Single-residue swaps in a nanobody designed against a DjlA N-terminal domain-containing protein

The target was a co-chaperone DjlA N-terminal domain-containing protein, or possibly one domain of it, with the sequence: MQLSATDALVHVMVMAAVSDKDVTDREMDRFAALISRWPVFENFDIGRLPEVASSCVETVNKAGLDALLDQIAQTLEPRLQETAYAIAVEIATVDLTLNQEELRMLEMIRDAFSIDRLTTAAIETSARIRHRRL

The starting binder was a nanobody (VHH) with the sequence: QVQLVESGGGLVQVGGSLRLSCVVSGSISFNGLVGWYRQAPGKRREMVADITGSGSPYYAGSVKGRFTISRDNAKKTSYLQMNNVKPEDTGVYYCRLIRGKSYWGQGTQVTVSS

Predicted structure:
Amino acid sequence: MQLSATDALVHVMVMAAVSDKDVTDREMDRFAALISRWPVFENFDIGRLPEVASSCVETVNKAGLDALLDQIAQTLEPRLQETAYAIAVEIATVDLTLNQEELRMLEMIRDAFSIDRLTTAAIETSARIRHRRL
Amino acid sequence: QVQLVESGGGLVQVGGSLRLSCVVSGSISFNGLVGWYRQAPGKRREMVADITGSGSPYYAGSVKGRFTISRDNAKKTSYLQMNNVKPEDTGVYYCRLIRGKSYWGQGTQVTVSS
């Protein structure tokens, strides 16, 4: 079964926010907010978000993180893999306190994609700078 | 062209130790996600351990505490140290690199005998 590009991006978003549990209402609100703002999702039907998010969690539970990451990497062309990582970082850096499990998830997503190290560092740095508090 | 070659397999007694190596060659950055998988006769291939480019490992419950995954990025090599092996560890062990897509090795046989 093939994922669409936008469904694959939603899967990355869910992975970045959720370690091994169901998606909370607060997480769904954060996903919806990002989807409404980012041009890559302009044609994504927001009404499908709960279904796609549930599908992501089910796939991780049945096939594992490595299998899902492989499927996503095969689905997304390299420039969209960059966008996927930017989405993952955006979701993860909203909370200043990241536990070791959340940090490892970001590393897994980054490492699974074919992205230049300079580009991943730029994405991470930009997100950190944009989410500063006074 | 990217190639993964496993080595270090063989016969090992129950409770013994064995170290597997996976050398990655070709024009690819060795900063991707590396995994070790195994397939016993009549069973599906299963993940044993994986390790991120920065060295953060994860282990399947069946091997946690007995196996150690590591990587040497300068040598483009991953290692799987198998300690206190059990009969259920018998199978073909595969190295996998995920970087934009999956690259698989040919596998190396591990046989645990009593």

The site was mostly helical and combined acidic target residues (D66, D70, E107, D111), the basic R104 and the nonpolar M108 and A112 with a loop running from F113 to I115. In the starting model, the binder's second complementarity-determining loop (CDR2) lay against R104, E107 and D111, while CDR3 reached D70, A112 and the target loop. Binder L33, in CDR1, rested on target M108, and framework Y37 formed a hydrogen bond with target D66.

Residues were numbered sequentially along each chain, without an antibody numbering scheme. All structures and binding effects were computed, and none was measured experimentally.

Design 1. The starting binder received a swap of S to R at position 54, in CDR2, where the serine formed a hydrogen bond with target E107. Predicted binding went down sharply, and the swap was dropped. The variant could not be placed reliably on the target, so no contacts were available to explain the loss. Arginine might have been expected to pair with the glutamate, but its bulk, or the positive charge of nearby target R110, may have been hard to accommodate in this version of the binder.

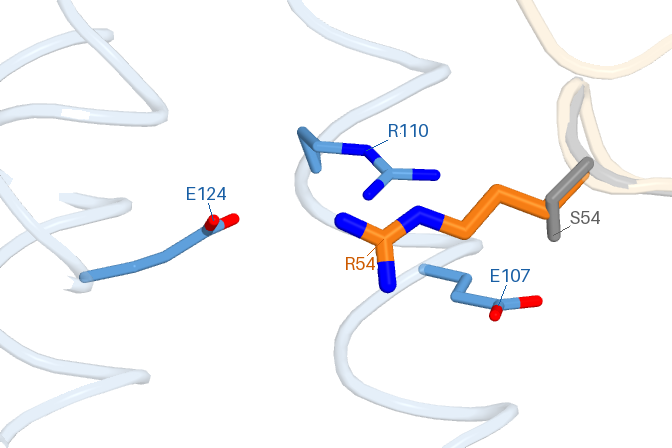
S to R at binder position 54, laid onto the earlier design's pose, with the old side chain in gray, the new one in orange and target E107, R110 and E124 in blue. Only one of the repeated predictions is pictured each time, with dashes for its possible hydrogen bonds; the text counts only contacts that most of the models share.

Design 2. The swap was G to Q at position 100, in CDR3, where the glycine backbone was hydrogen-bonded to the backbone of target A112. With glutamine in place, predicted binding was far weaker than for the best design so far, and glycine was kept. No dependable bound structure emerged. Glycine permits close approach and unusual backbone angles, and a side chain here plausibly interfered with one or both.

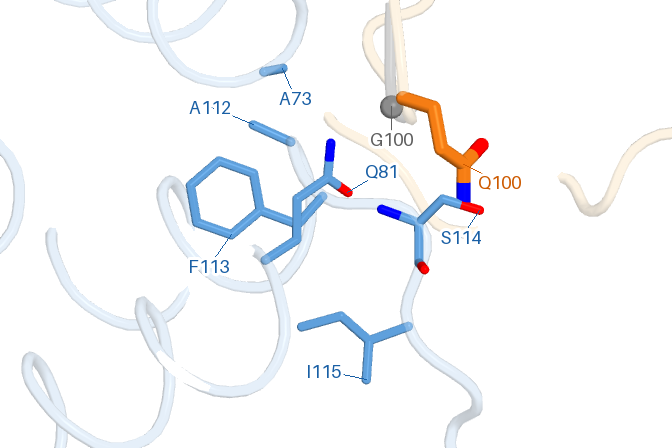
G to Q at binder position 100, laid onto the earlier design's pose, with target A73, Q81 and A112 to I115.

Design 3. In CDR2, Y to K at position 58 replaced a tyrosine that only grazed target R104. The swap was predicted to hinder binding severely and was discarded. The variant's position on the target was uncertain. A likely reason was repulsion, since lysine would have brought a positive charge close to the target arginine.

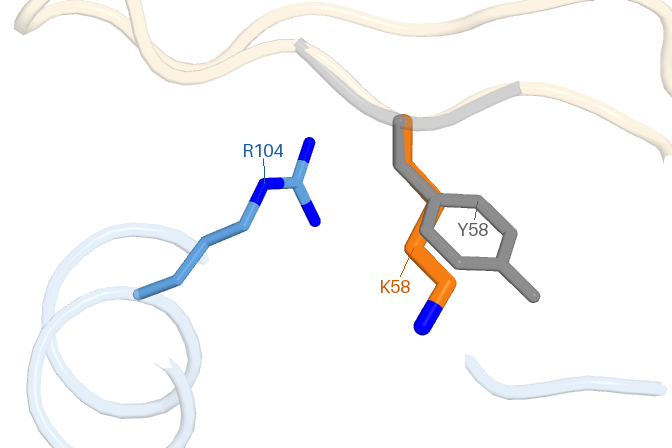
Y to K at binder position 58, laid onto the earlier design's pose, with target R104.

Design 4. S to G at position 54 removed the CDR2 hydroxyl that bonded to target E107. The binder ended up with much worse predicted binding, so serine stayed. Again no convincing complex was obtained. The missing hydrogen bond was not necessarily the cause, because glycine could also have made the loop too flexible, coming between binder G53 and G55.

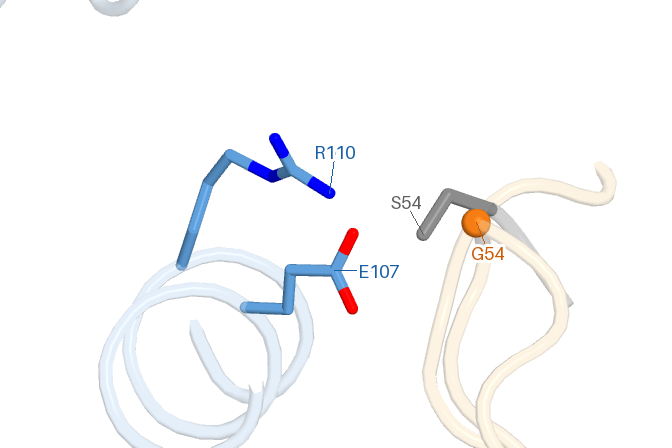
S to G at binder position 54, with target E107 and R110.

Design 5. I to V at position 98 shortened a CDR3 side chain that lay against target A112. The variant showed essentially no change in computed affinity, and the starting binder remained the best design so far. Valine still touched A112, while binder N31 gained contact with target R117 and binder L33 with target D111. Binder T52 lost contact with target M108, and hydrogen bonds from binder S54 to target E107 and from the binder S102 backbone to target D70 disappeared. These shifts may have roughly cancelled.

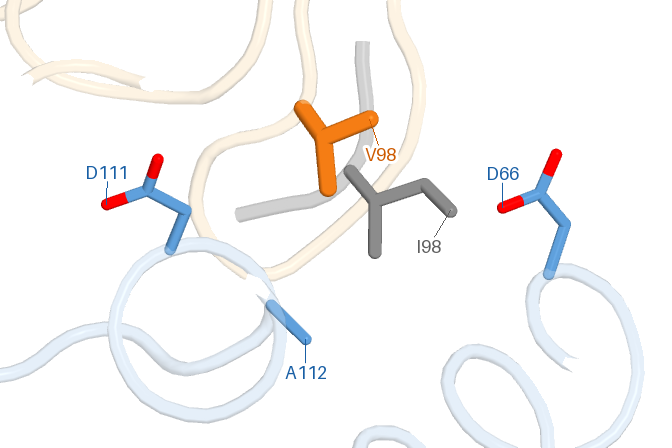
I to V at binder position 98, with target D66, D111 and A112.

Design 6. The swap was N to D at position 31, in CDR1, where the asparagine made only glancing contact with target D111 and R117. Predicted binding went up, and this became the best design so far, with D31 carried forward. The aspartate lay against R117 and formed a salt bridge and a backbone hydrogen bond with it. Elsewhere, binder S54 switched its hydrogen bond from target E107 to R110, and binder R99 lost its bond to the target F113 backbone and its packing against S114. Since asparagine and aspartate are nearly the same size, the gain probably came from placing a negative charge beside the arginine.

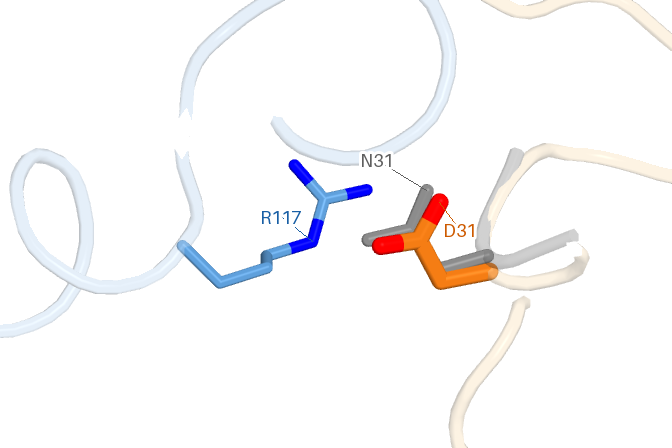
N to D at binder position 31, with target R117.

Design 7. I to L at position 98 changed the branching of the CDR3 side chain that rested on target A112. With leucine in place, predicted binding was stronger than for the best design so far, and L98 was carried forward alongside D31. Leucine reached target L69 and D70 as well as A112. Binder R99 gained a hydrogen bond to the target I115 backbone, while binder R96 lost its packing and salt bridge with target D70. Leucine branches farther from the backbone than isoleucine or valine, which likely let it fill the space between these helical residues more fully.

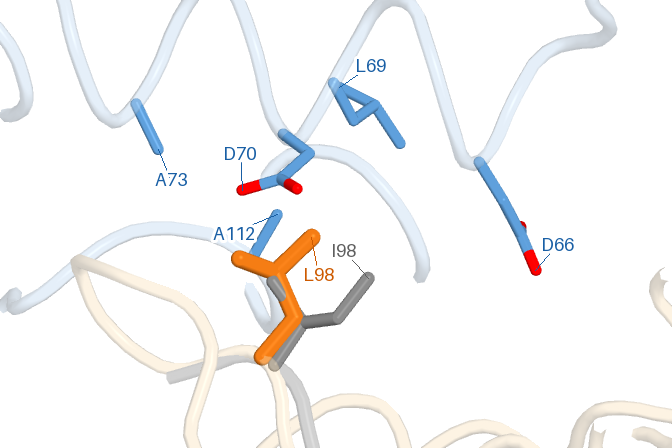
I to L at binder position 98, with target D66, L69, D70, A73 and A112.

Design 8. D to L at position 31 put a nonpolar side chain in place of the CDR1 aspartate paired with target R117. For this binder, the swap greatly hindered modelled binding, and aspartate was retained. Leucine made no lasting contact with the target. The hydrogen bonds of binder S54 and S56 changed partners, and binder R99 lost its bond to target S114. The result supported the inference that position 31 contributed through charge pairing, which a hydrocarbon of similar shape could not supply.

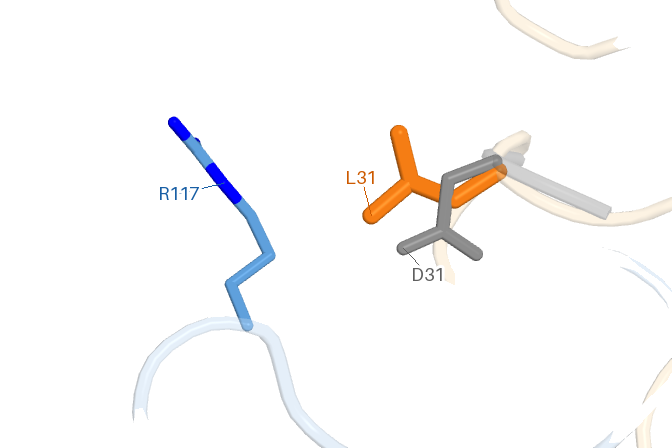
D to L at binder position 31, with target R117.

Design 9. Y to Q at position 58 exchanged the CDR2 ring that brushed target R104 for a neutral amide. The binder was predicted to bind about as well as before, and the swap was not adopted. Glutamine lay against R104 and formed a hydrogen bond with it. Binder S54 moved its hydrogen bond from target R110 to E107, and binder S56 from target E107 to R104. The added polar contact may have brought little because such bonds compete with water.

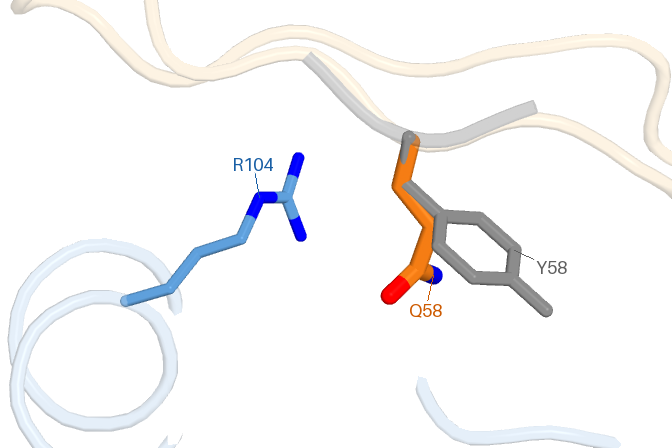
Y to Q at binder position 58, with target R104.

Design 10. G to D at position 100 added an acidic side chain where the CDR3 backbone bonded to that of target A112. The variant showed a large loss in predicted affinity and was set aside. Its bound arrangement could not be established. The similar results for neutral glutamine and charged aspartate suggested a constraint of space or backbone shape more than of charge.

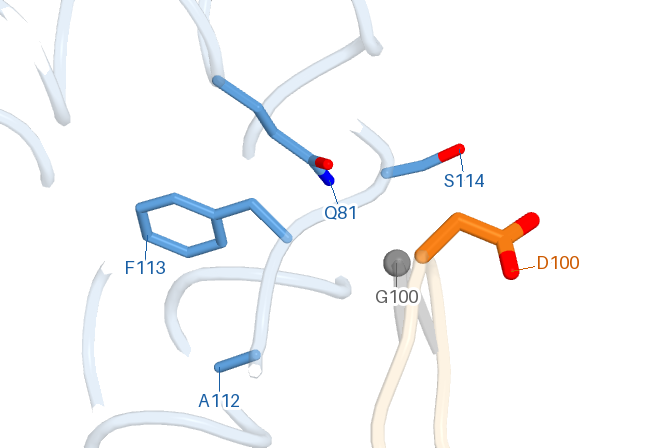
G to D at binder position 100, laid onto the earlier design's pose, with target Q81, A112, F113 and S114.

Design 11. The swap was D to Y at position 50, in CDR2, where the aspartate formed a salt bridge with target R104 but also sat near the like-charged target D66. Computed binding went down steeply, and aspartate was kept. Tyrosine leaned on target M108, and binder R96 regained its salt bridge with target D70. However, target R104 lost its salt bridge, its packing with binder T52 and its backbone hydrogen bond with binder S56. D50 probably helped hold that arginine against CDR2, a benefit that outweighed any repulsion from D66.

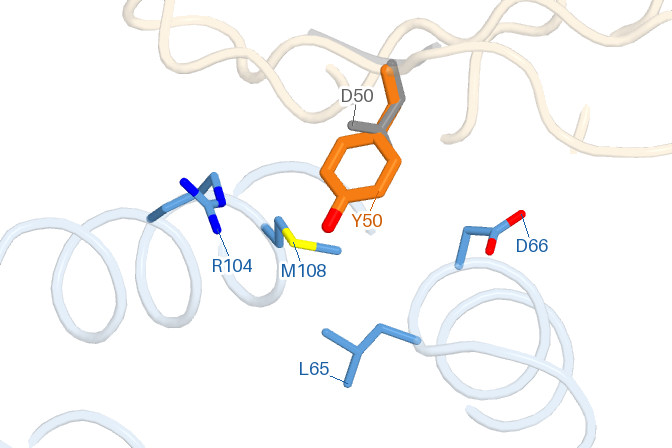
D to Y at binder position 50, with target L65, D66, R104 and M108.

Design 12. S to Y at position 102 enlarged a CDR3 residue that was hydrogen-bonded to target D70. With tyrosine in place, binding was predicted to be much weaker than for the best design so far, so serine stayed. The ring touched target D70 and Q74, but the hydrogen bond was gone. Tyrosine presumably carried its hydroxyl too far out to meet the carboxylate, and packing against polar residues was a poor substitute.

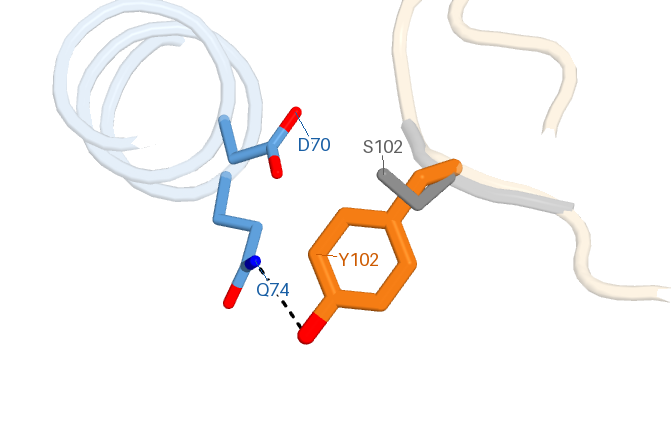
S to Y at binder position 102, with target D70 and Q74.

Design 13. Y to F at position 58 removed the hydroxyl from the CDR2 tyrosine in light contact with target R104. The swap was neutral for predicted binding and was not carried forward. Phenylalanine settled against R104. Tyrosine, glutamine and phenylalanine thus performed alike, which pointed to positive charge as the likely problem with lysine.

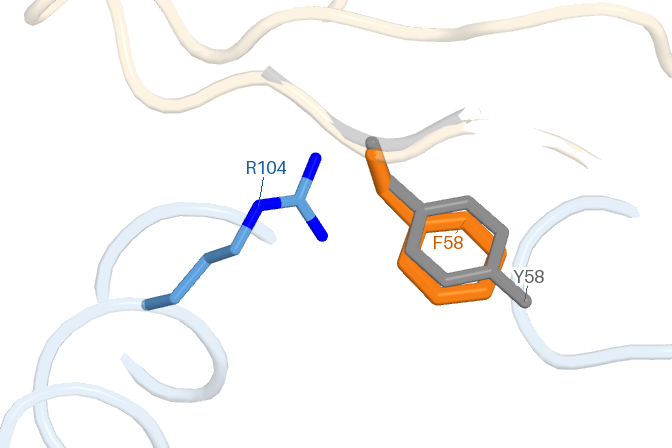
Y to F at binder position 58, with target R104.

Design 14. S to R at position 54 was repeated, now in the binder carrying D31 and L98, where the serine bonded to target R110. The binder ended up with about the same predicted binding as the best design so far, and serine was retained. Arginine lay along target E107, close to the like charge of R110, and binder R99 lost its bond to the target I115 backbone. The new packing may have offset those costs. The contacts did not explain the contrast with design 1, although firmer anchoring by D31 and L98 might have made the swap tolerable.

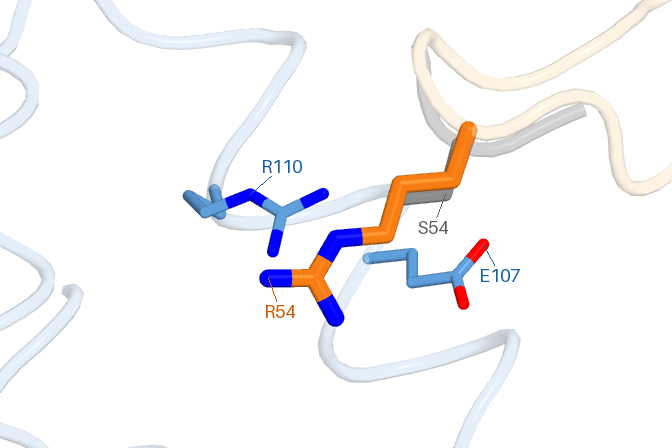
S to R at binder position 54, with target E107 and R110.

Design 15. The swap was S to N at position 56, in CDR2, where the serine lay against target R104, made a backbone hydrogen bond with it and also bonded to target E107. The variant showed no appreciable change in predicted affinity and was not adopted. Asparagine reproduced the same contacts, suggesting that either small polar residue could fill this role.

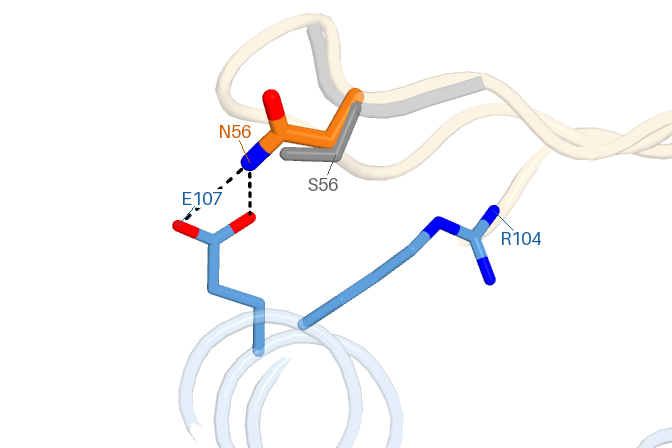
S to N at binder position 56, with target R104 and E107.

The best design overall was design 7, which combined N to D at position 31 with I to L at position 98. It was predicted to bind far better than the starting nanobody, and its interface was modelled with confidence.

Its sequence was: QVQLVESGGGLVQVGGSLRLSCVVSGSISFDGLVGWYRQAPGKRREMVADITGSGSPYYAGSVKGRFTISRDNAKKTSYLQMNNVKPEDTGVYYCRLLRGKSYWGQGTQVTVSS

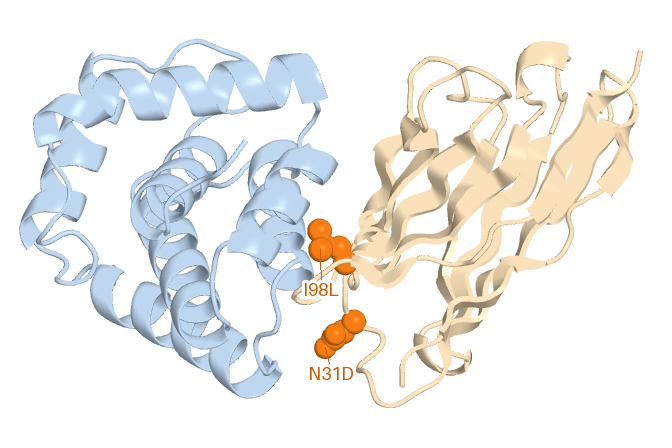
The whole final complex, with the target in pale blue, the binder in pale orange and the changed binder side chains, D31 and L98, as orange spheres.

Taken together, the predictions favored a binder that met the target's arginines with acidic side chains, D31 for target R117 and D50 for target R104. They also favored leucine over isoleucine or valine at binder position 98, against target L69, D70 and A112. Small residues suited the neighbouring part of CDR3, with glycine at 100 for the backbone bond to target A112 and serine at 102 for the hydrogen bond to target D70.

Other binder positions had more latitude. Position 56 accepted serine or asparagine, and position 58 accepted tyrosine, phenylalanine or glutamine. Serine was the safest choice at 54, where glycine was costly in the starting binder and arginine was tolerated only once D31 and L98 were present. The predictions argued against lysine at 58 beside target R104, against adding a side chain at 100, and against trading the salt bridges at 31 and 50 or the hydrogen bond at 102 for nonpolar or aromatic bulk.